Student: The target is an anti-sigma factor antagonist from Streptomyces, with this sequence: MPLDRGAQDAVREPASGDPGRSDDVVARARTHRVGGYTVVELHGEIDIAGVGSVGPALDAATAGDRPAVIVDLRPTAFFDCSGLGLLCRAHRRVRERGGRMRLVCDDALILRTLRAGRMLDVLEPVATMGEALGEEG

The starting design is a 75-residue minibinder: NEEEEEADEFIIFLLWKELDKLQRKVLEIGGEEAIKIFRRVMRKIKSFFEENDDDLKAVIKALKKAIKAVKKQLQ

In silico complex, binder last:
């Protein structure tokens, strides 16, 4: 008697090998447009291992003439001097091209990192997206 | 003492700049083990910052220790 069942290929994704539970730490960028700005959200751990994953998005957002960019650090899980280097590069690229750059950040430790790098006055972070968009005009 | 705090903050800034230079070297020539050590060191610094928010001299000591550890890995 032939054995016939719609045998699900259960070996496709065995539960013992699922690394998806750590995607809060995986560095990635998410880009979208709001109010004439290109918004780049930095997710996960923006450190020496993560900068390669998000740097291209920042380079793309700051390319062209008069780029208008908001970098959103609210979904950032960790941020250190490597991340600061990314922001410095993005800011320099925007300034060289006559654009404008805003930073959204309300995390005290990230803000302390910006202060240690003497970038608070340069980046002038704001706590909310509404502030970054300049809702009062 | 405002002058002493200002000097300590400047030292902290210079030490951050040194870590930034070391980060570039770790990426260029350090390999996977140096990257793992750099990540561990940076997390210790962040934990130390959280525990020692207003002790700038303790922060300076932690940063110098971190720089020494990373430089040793790159030898």
């Amino acid at each position: 008697m032939p054995l016939d069942r719609g045998a699900q290929d259960a070996v496709r994704e065995p539960a013992s090998g699922d690394p998806g539970r750590s995607d809060d730490v995986v560095a990635r960028a998410r880009t979208h447009r709001v109010g004439g700005y290109t918004v780049v959200e930095l997710h996960g751990e923006i450190d020496i291992a993560g900068v390669g994953s998000v740097g291209p998005a920042l380079d793309a957002a700051t390319a062209g003439d008069r780029p208008a960019v908001i970098v959103d650090l609210r979904p950032t899980a960790f941020f250190d001097c490597s991340g600061l280097g990314l922001l410095c590069r993005a800011h320099r690229r925007v300034r060289e091209r006559g654009g404008r750059m805003r930073l959204v950040c309300d995390d005290a430790l990230i803000l302390r990192t910006l202060r240690a790098g003497r970038m608070l006055d340069v980046l002038e972070p704001v706590a909310t997206m509404g502030e970054a968009l300049g809702e009062e005009g | 003492n405002e002058e002493e705090e200002e000097a300590d903050e400047f030292i902290i800034f210079l030490l951050w700049k040194e870590l930034d230079k070391l980060q570039r070297k770790v990426l260029e020539i350090g390999g996977e083990e140096a990257i793992k050590i750099f990540r561990r060191v940076m997390r210790k610094i962040k934990s130390f910052f959280e525990e020692n928010d207003d002790d700038l001299k303790a922060v300076i000591k932690a940063l110098k220790k971190a720089i020494k550890a990373v430089k040793k890995q790159l030898q």

How does it sit on the target?

Tutor: Every structure and outcome here is computed from modeled complexes, not measured. The binder uses its first two helices. Its Gln23, Val26, Leu27, Ile35 and Phe38 gather around target Ile48, while Trp16, Phe38 and Met42 meet target Cys81. Binder Arg39 and Arg43 form salt bridges with target Glu45 and Asp47. Elsewhere, binder Phe10 and Phe13 lie against target Arg118, and the end of helix 2 and the following loop reach target Leu109 and Arg112. This design is the baseline until a mutant improves on it.

Student: What does the swap F13D do?

Tutor: Binder Phe13, in helix 1, rests on target Gly117 and Arg118. The swap is predicted to be severely damaging, and the mutant has no reliable placement on the target. Aspartate could in principle pair with arginine, but it probably cannot replace the broad surface of the ring.

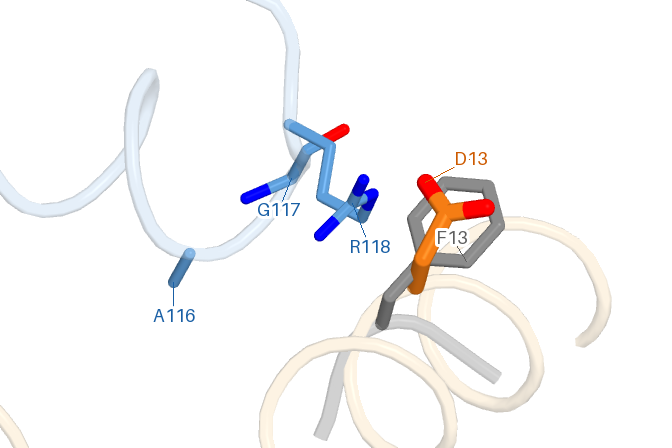
F13D beside target Ala116, Gly117 and Arg118, with the old side chain gray, the new one orange and target residues blue. Only one of the repeated predictions is pictured each time, with dashes for its possible hydrogen bonds; only those that persist from model to model count as bonds in the text.

Student: And L27M?

Tutor: Leu27, farther along the binder's first helix, touches target Ile48. Methionine is predicted to be tolerated, with no real gain, so the baseline stays. It keeps that contact and reaches target Val51, while binder Arg39 stops packing against target Asp47. A flexible nonpolar chain of similar size seems to do the same job.

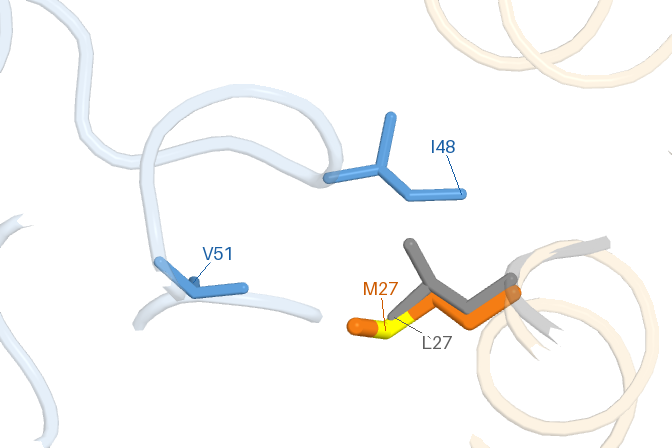
L27M with target Ile48 and Val51.

Student: What about E9D?

Tutor: Binder Glu9 in helix 1 only grazes target Arg118. Shortening it is predicted to be very harmful, leaving the complex uncertain. The charge is unchanged, and so faint a contact does not explain the result.

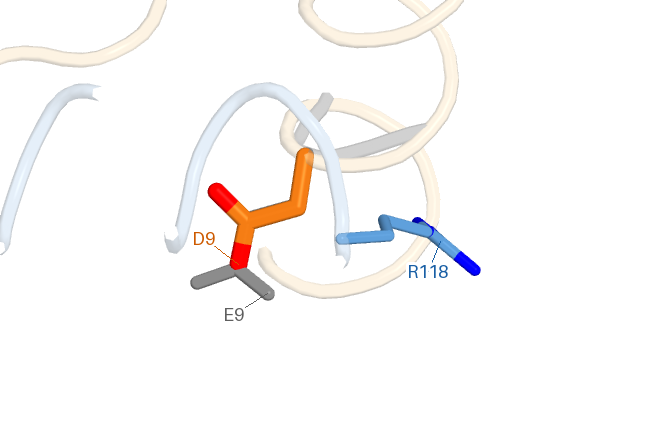
E9D overlaid on the baseline pose, near target Arg118.

Student: How does F38T fare?

Tutor: From helix 2, binder Phe38 spans target Ile48 and Cys81. Threonine is predicted to be highly damaging. No dependable arrangement emerges, perhaps because a short, partly polar side chain leaves a gap between those hydrophobic residues.

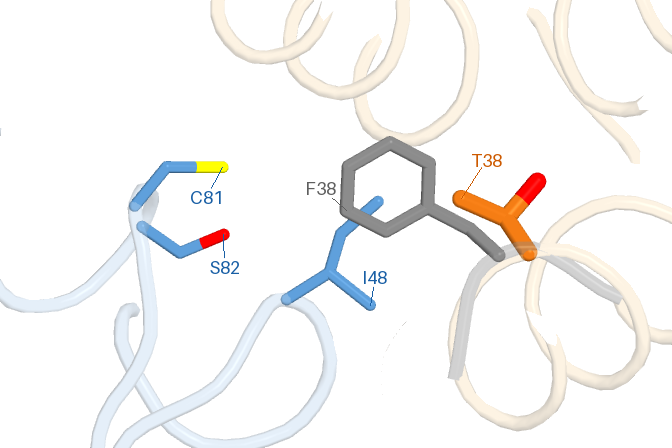
F38T overlaid on the baseline pose, with target Ile48, Cys81 and Ser82.

Student: What happens with I12D?

Tutor: Binder Ile12 in helix 1 brushes target Ala116. This mutant is predicted to be very harmful, and its position on the target is unresolved. The slight contact explains little, though the site may need isoleucine's particular nonpolar shape.

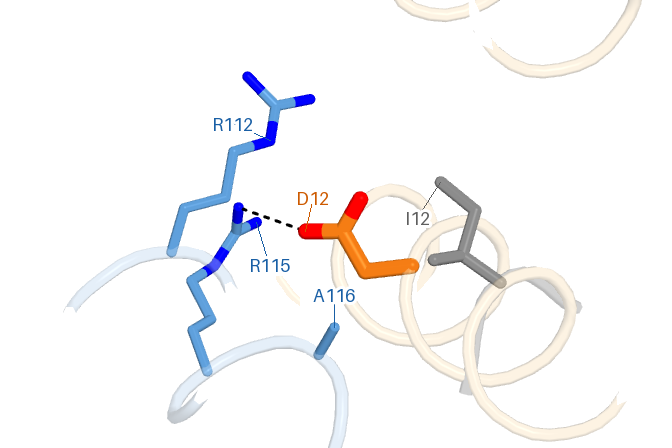
I12D near target Arg112, Arg115 and Ala116.

Student: And I12F, at the same position?

Tutor: It replaces the same light touch on target Ala116. Phenylalanine is also predicted to be severely damaging, again without a trustworthy complex. Hydrophobicity alone is apparently not enough, and the ring may be too bulky for the space.

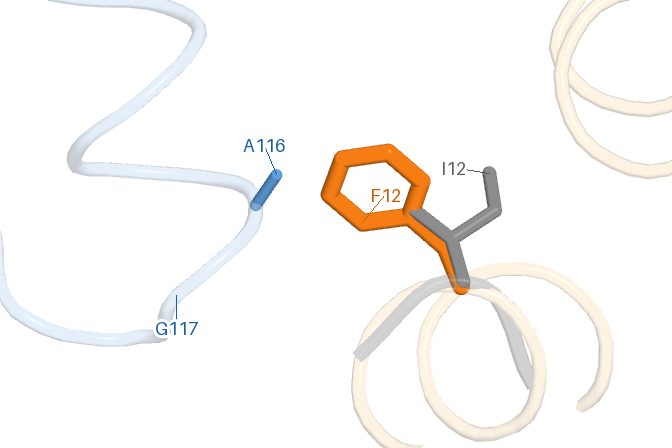
I12F overlaid on the baseline pose, beside target Ala116 and Gly117.

Student: What does F10Y change?

Tutor: Binder Phe10 in helix 1 leans on target Arg118. Tyrosine is predicted to be harmless, about level with the baseline, and is not carried forward. Its ring keeps the contact, which suggests there is room for the hydroxyl. Binder Glu9 gains a salt bridge to target Arg115, and binder Met42 meets target Phe78, without evident benefit.

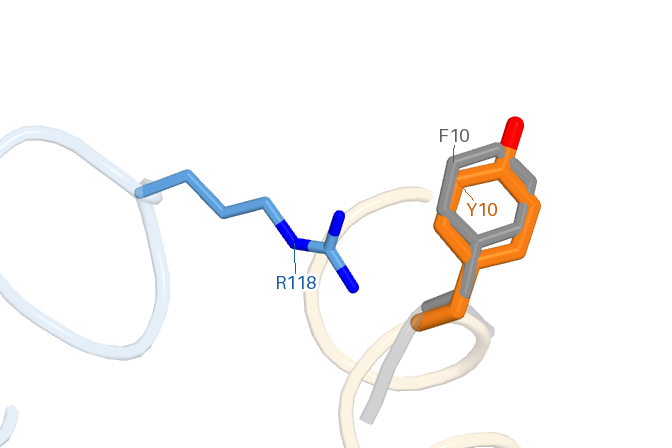
F10Y beside target Arg118.

Student: How about E50L?

Tutor: Late in helix 2, binder Glu50 lies against target Leu109. The swap is predicted to be tolerated but no improvement, so glutamate stays. Leucine touches the same residue, implying that this contact depends on the side chain's carbons more than its charge.

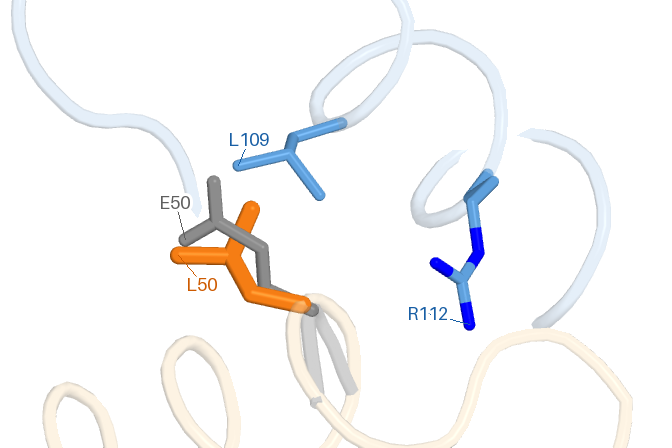
E50L with target Leu109 and Arg112.

Student: What comes of F38Y?

Tutor: This adds a hydroxyl to the binder ring that contacts target Ile48 and Cys81. It is predicted to be strongly harmful, with no convincing docked structure. The hydroxyl may be crowded, or buried without a partner. Taken with threonine, it suggests a site closely fitted to phenylalanine.

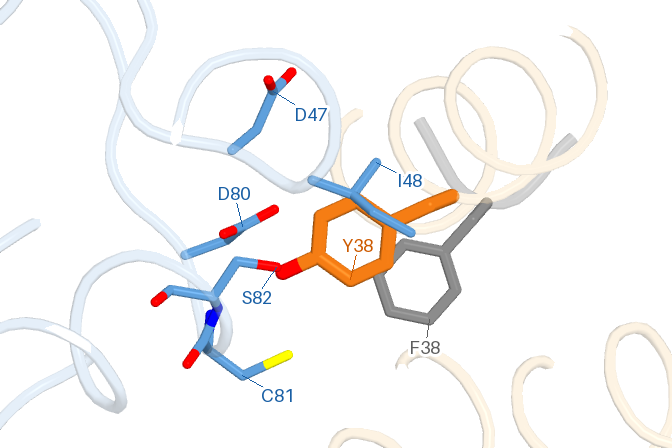
F38Y overlaid on the baseline pose, among target Asp47, Ile48, Asp80, Cys81 and Ser82.

Student: And M42F?

Tutor: Binder Met42, midway along helix 2, sits against target Asp80 and Cys81. Phenylalanine here is predicted to be very damaging, and the binder cannot be placed with confidence. A rigid ring probably cannot fit where methionine's slender chain bends into place.

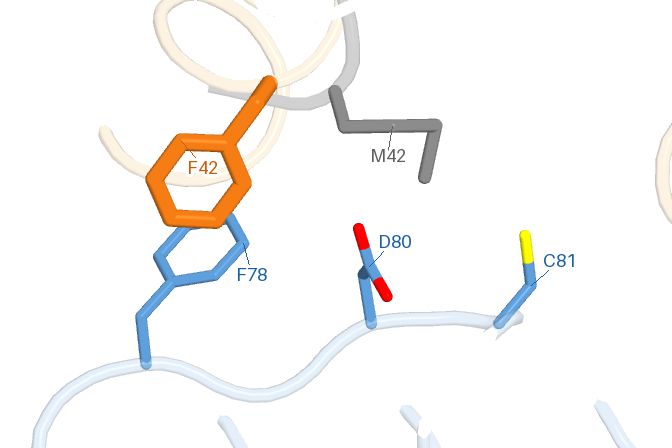
M42F overlaid on the baseline pose, with target Phe78, Asp80 and Cys81.

Student: What is the effect of E6Q?

Tutor: Binder Glu6, early in helix 1, makes only glancing contact with target Arg118. Removing its charge is predicted to be harmless, and the baseline stands. Glutamine has no lasting contact with the target, consistent with a peripheral position.

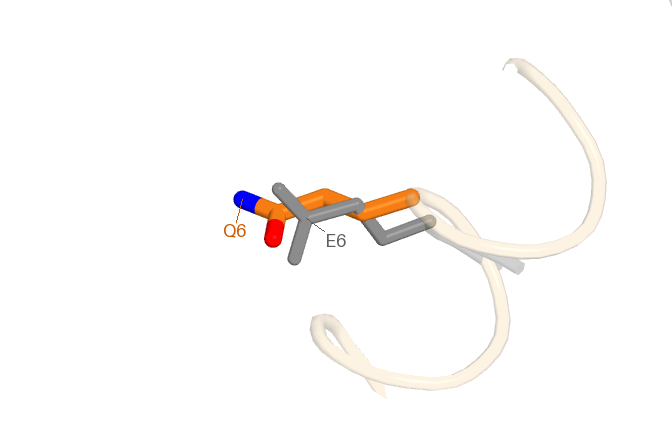
E6Q, with no target residue near enough to draw.

Student: How does I35N turn out?

Tutor: Binder Ile35 in helix 2 belongs to the cluster around target Ile48. Asparagine is predicted to be severely harmful, giving no credible binding mode. A polar amide likely makes a poor wall for this hydrophobic pocket.

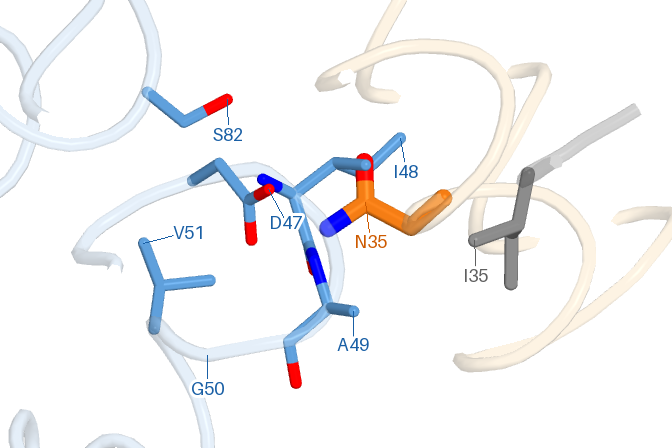
I35N overlaid on the baseline pose, near target Asp47, Ile48, Ala49 and Val51.

Student: What about L27F?

Tutor: Binder Leu27 also borders target Ile48. This swap is predicted to be highly damaging, and the docking becomes uncertain. Since leucine and methionine both serve, the likely problem is the width and stiffness of the ring.

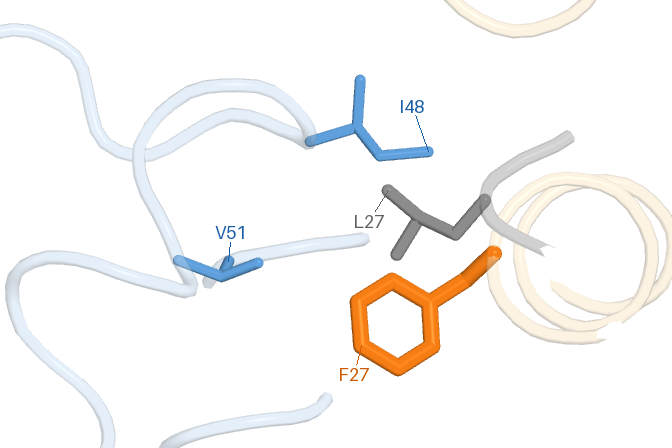
L27F with target Ile48 and Val51.

Student: And W16A?

Tutor: Binder Trp16 in helix 1 covers target Cys81 and Ala116. Cutting it back to alanine is predicted to be very harmful. No well-defined complex results, presumably because a methyl group cannot bridge those two target helices.

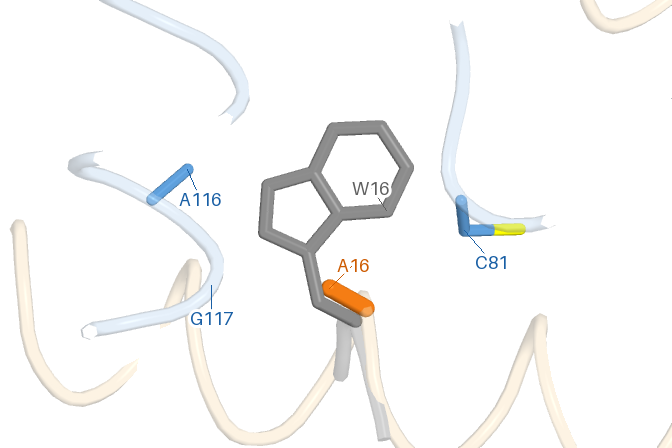
W16A beside target Cys81, Ala116 and Gly117.

Student: What does Q23S do?

Tutor: Binder Gln23 in helix 1 presses on target Ile48 and Ser82. Serine is predicted to be advantageous, and this mutant becomes the baseline. Ser23 only skims those residues, while binder Trp16 gains contact with target Asp80. The smaller side chain may let the helix settle more comfortably.

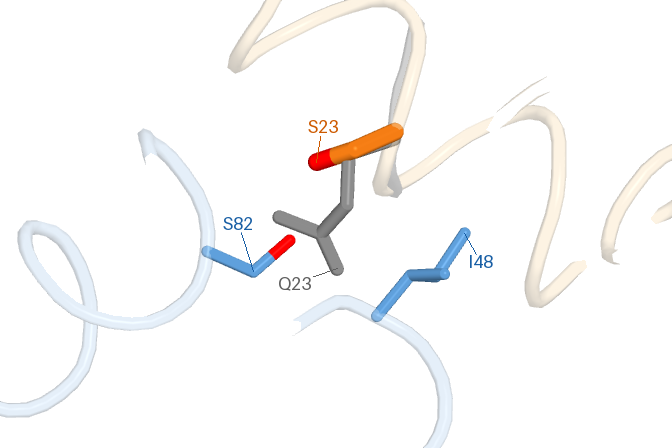
Q23S with target Ile48 and Ser82.

Student: With Ser23 in place, how does K46M fare?

Tutor: Binder Lys46 in helix 2 lies against target Phe78 and Leu109. The swap is predicted to be greatly helpful, making Q23S/K46M the baseline. Methionine keeps both contacts and adds target Asp80. Binder Ser23 now rests on target Ile48, and binder Asp53 packs against target Arg112. Methionine probably offers similar reach without bringing a charge into a largely nonpolar patch.

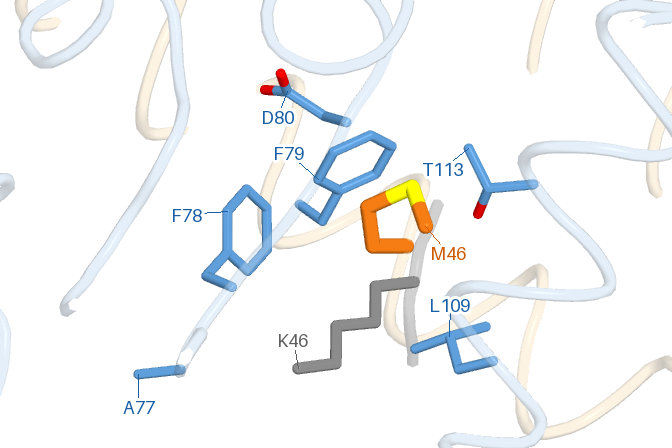
K46M among target Phe78, Asp80, Leu109 and Thr113.

Student: What about K71E?

Tutor: Binder Lys71 is in helix 3 and has no persistent contact with the target. Reversing its charge is predicted to be tolerated, changing little, and the swap is not kept. Glutamate makes no steady contact either, which probably explains the indifference.

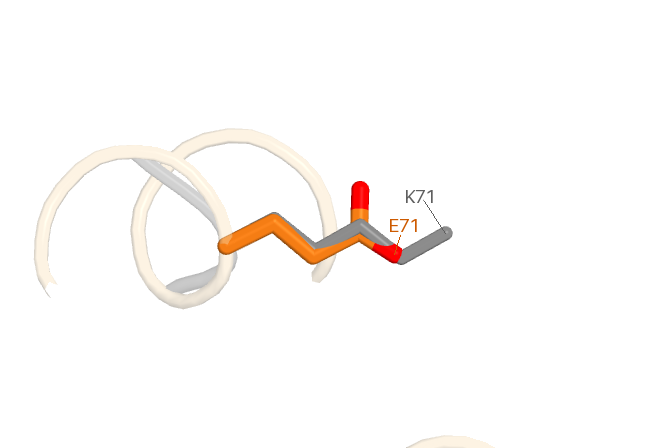
K71E, with the earlier binder overlaid on the new pose and no target residue near enough to draw.

Student: How does W16F compare?

Tutor: In the current baseline, binder Trp16 touches target Asp80, Cys81 and Thr113. Phenylalanine is predicted to be advantageous and joins the baseline. It contacts target Cys81, Leu84 and Ala116. Binder Asp20 also meets target Cys81, and binder Phe49 picks up target Leu109 as binder Met46 loses it. Given the alanine result, this site seems to need a substantial nonpolar group, with a single ring fitting better than tryptophan's two.

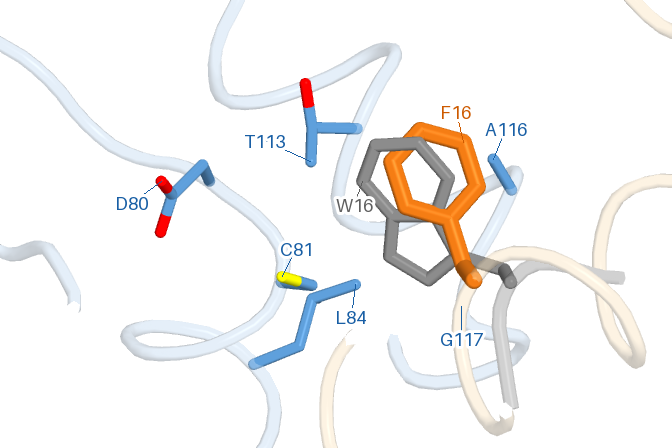
W16F among target Asp80, Cys81, Leu84, Thr113 and Ala116.

Student: And L19E?

Tutor: Binder Leu19 in helix 1 rests against target Cys81 in this baseline. Glutamate is predicted to be severely damaging, with no reliable fit to the target, so leucine stays. The swap likely pushes a charge into the hydrophobic center of the interface, where target Asp80 could also repel it.

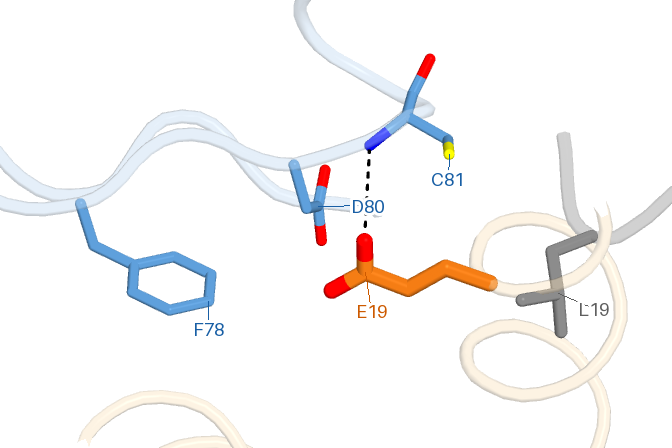
L19E near target Phe78, Asp80 and Cys81.

Student: Which design is best overall?

Tutor: It is W16F/Q23S/K46M. Together these swaps are predicted to be highly advantageous over the starting design, and the interface is modeled with confidence.

Its sequence is: NEEEEEADEFIIFLLFKELDKLSRKVLEIGGEEAIKIFRRVMRKIMSFFEENDDDLKAVIKALKKAIKAVKKQLQ

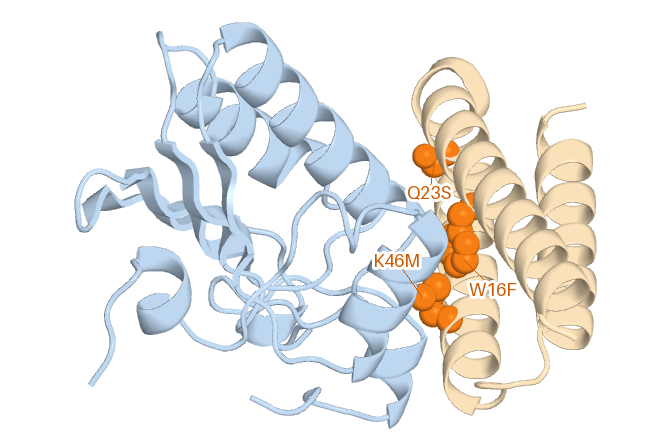
The whole final complex, with the target pale blue, the binder pale orange and the side chains changed by W16F/Q23S/K46M as orange spheres.

Student: So what does this target want from a binder?

Tutor: The predictions favor a closely fitted hydrophobic surface around target Ile48 and Cys81. On the binder, that means phenylalanine at 16 and 38, leucine at 19, isoleucine at 35, flexible methionine at 42, leucine or methionine at 27, and a small serine at 23. They also favor binder Met46 over lysine beside target Phe78, and the ring of binder Phe13 against target Gly117 and Arg118.

Around that center, the models retain salt bridges from binder Arg39 and Arg43 to target Glu45 and Asp47, along with backbone hydrogen bonds from binder Phe49 and Asn52 to target Arg112, though no swap tests them. Binder positions 6, 10, 50 and 71 each accept the one alternative tried.

The predictions argue against charged or polar replacements at binder positions 13, 19, 35 and 38, against phenylalanine at 12, 27 or 42, and against shrinking position 16 to alanine. They also favor keeping binder Glu9 and Ile12, which appear sensitive to change despite having little contact with the target.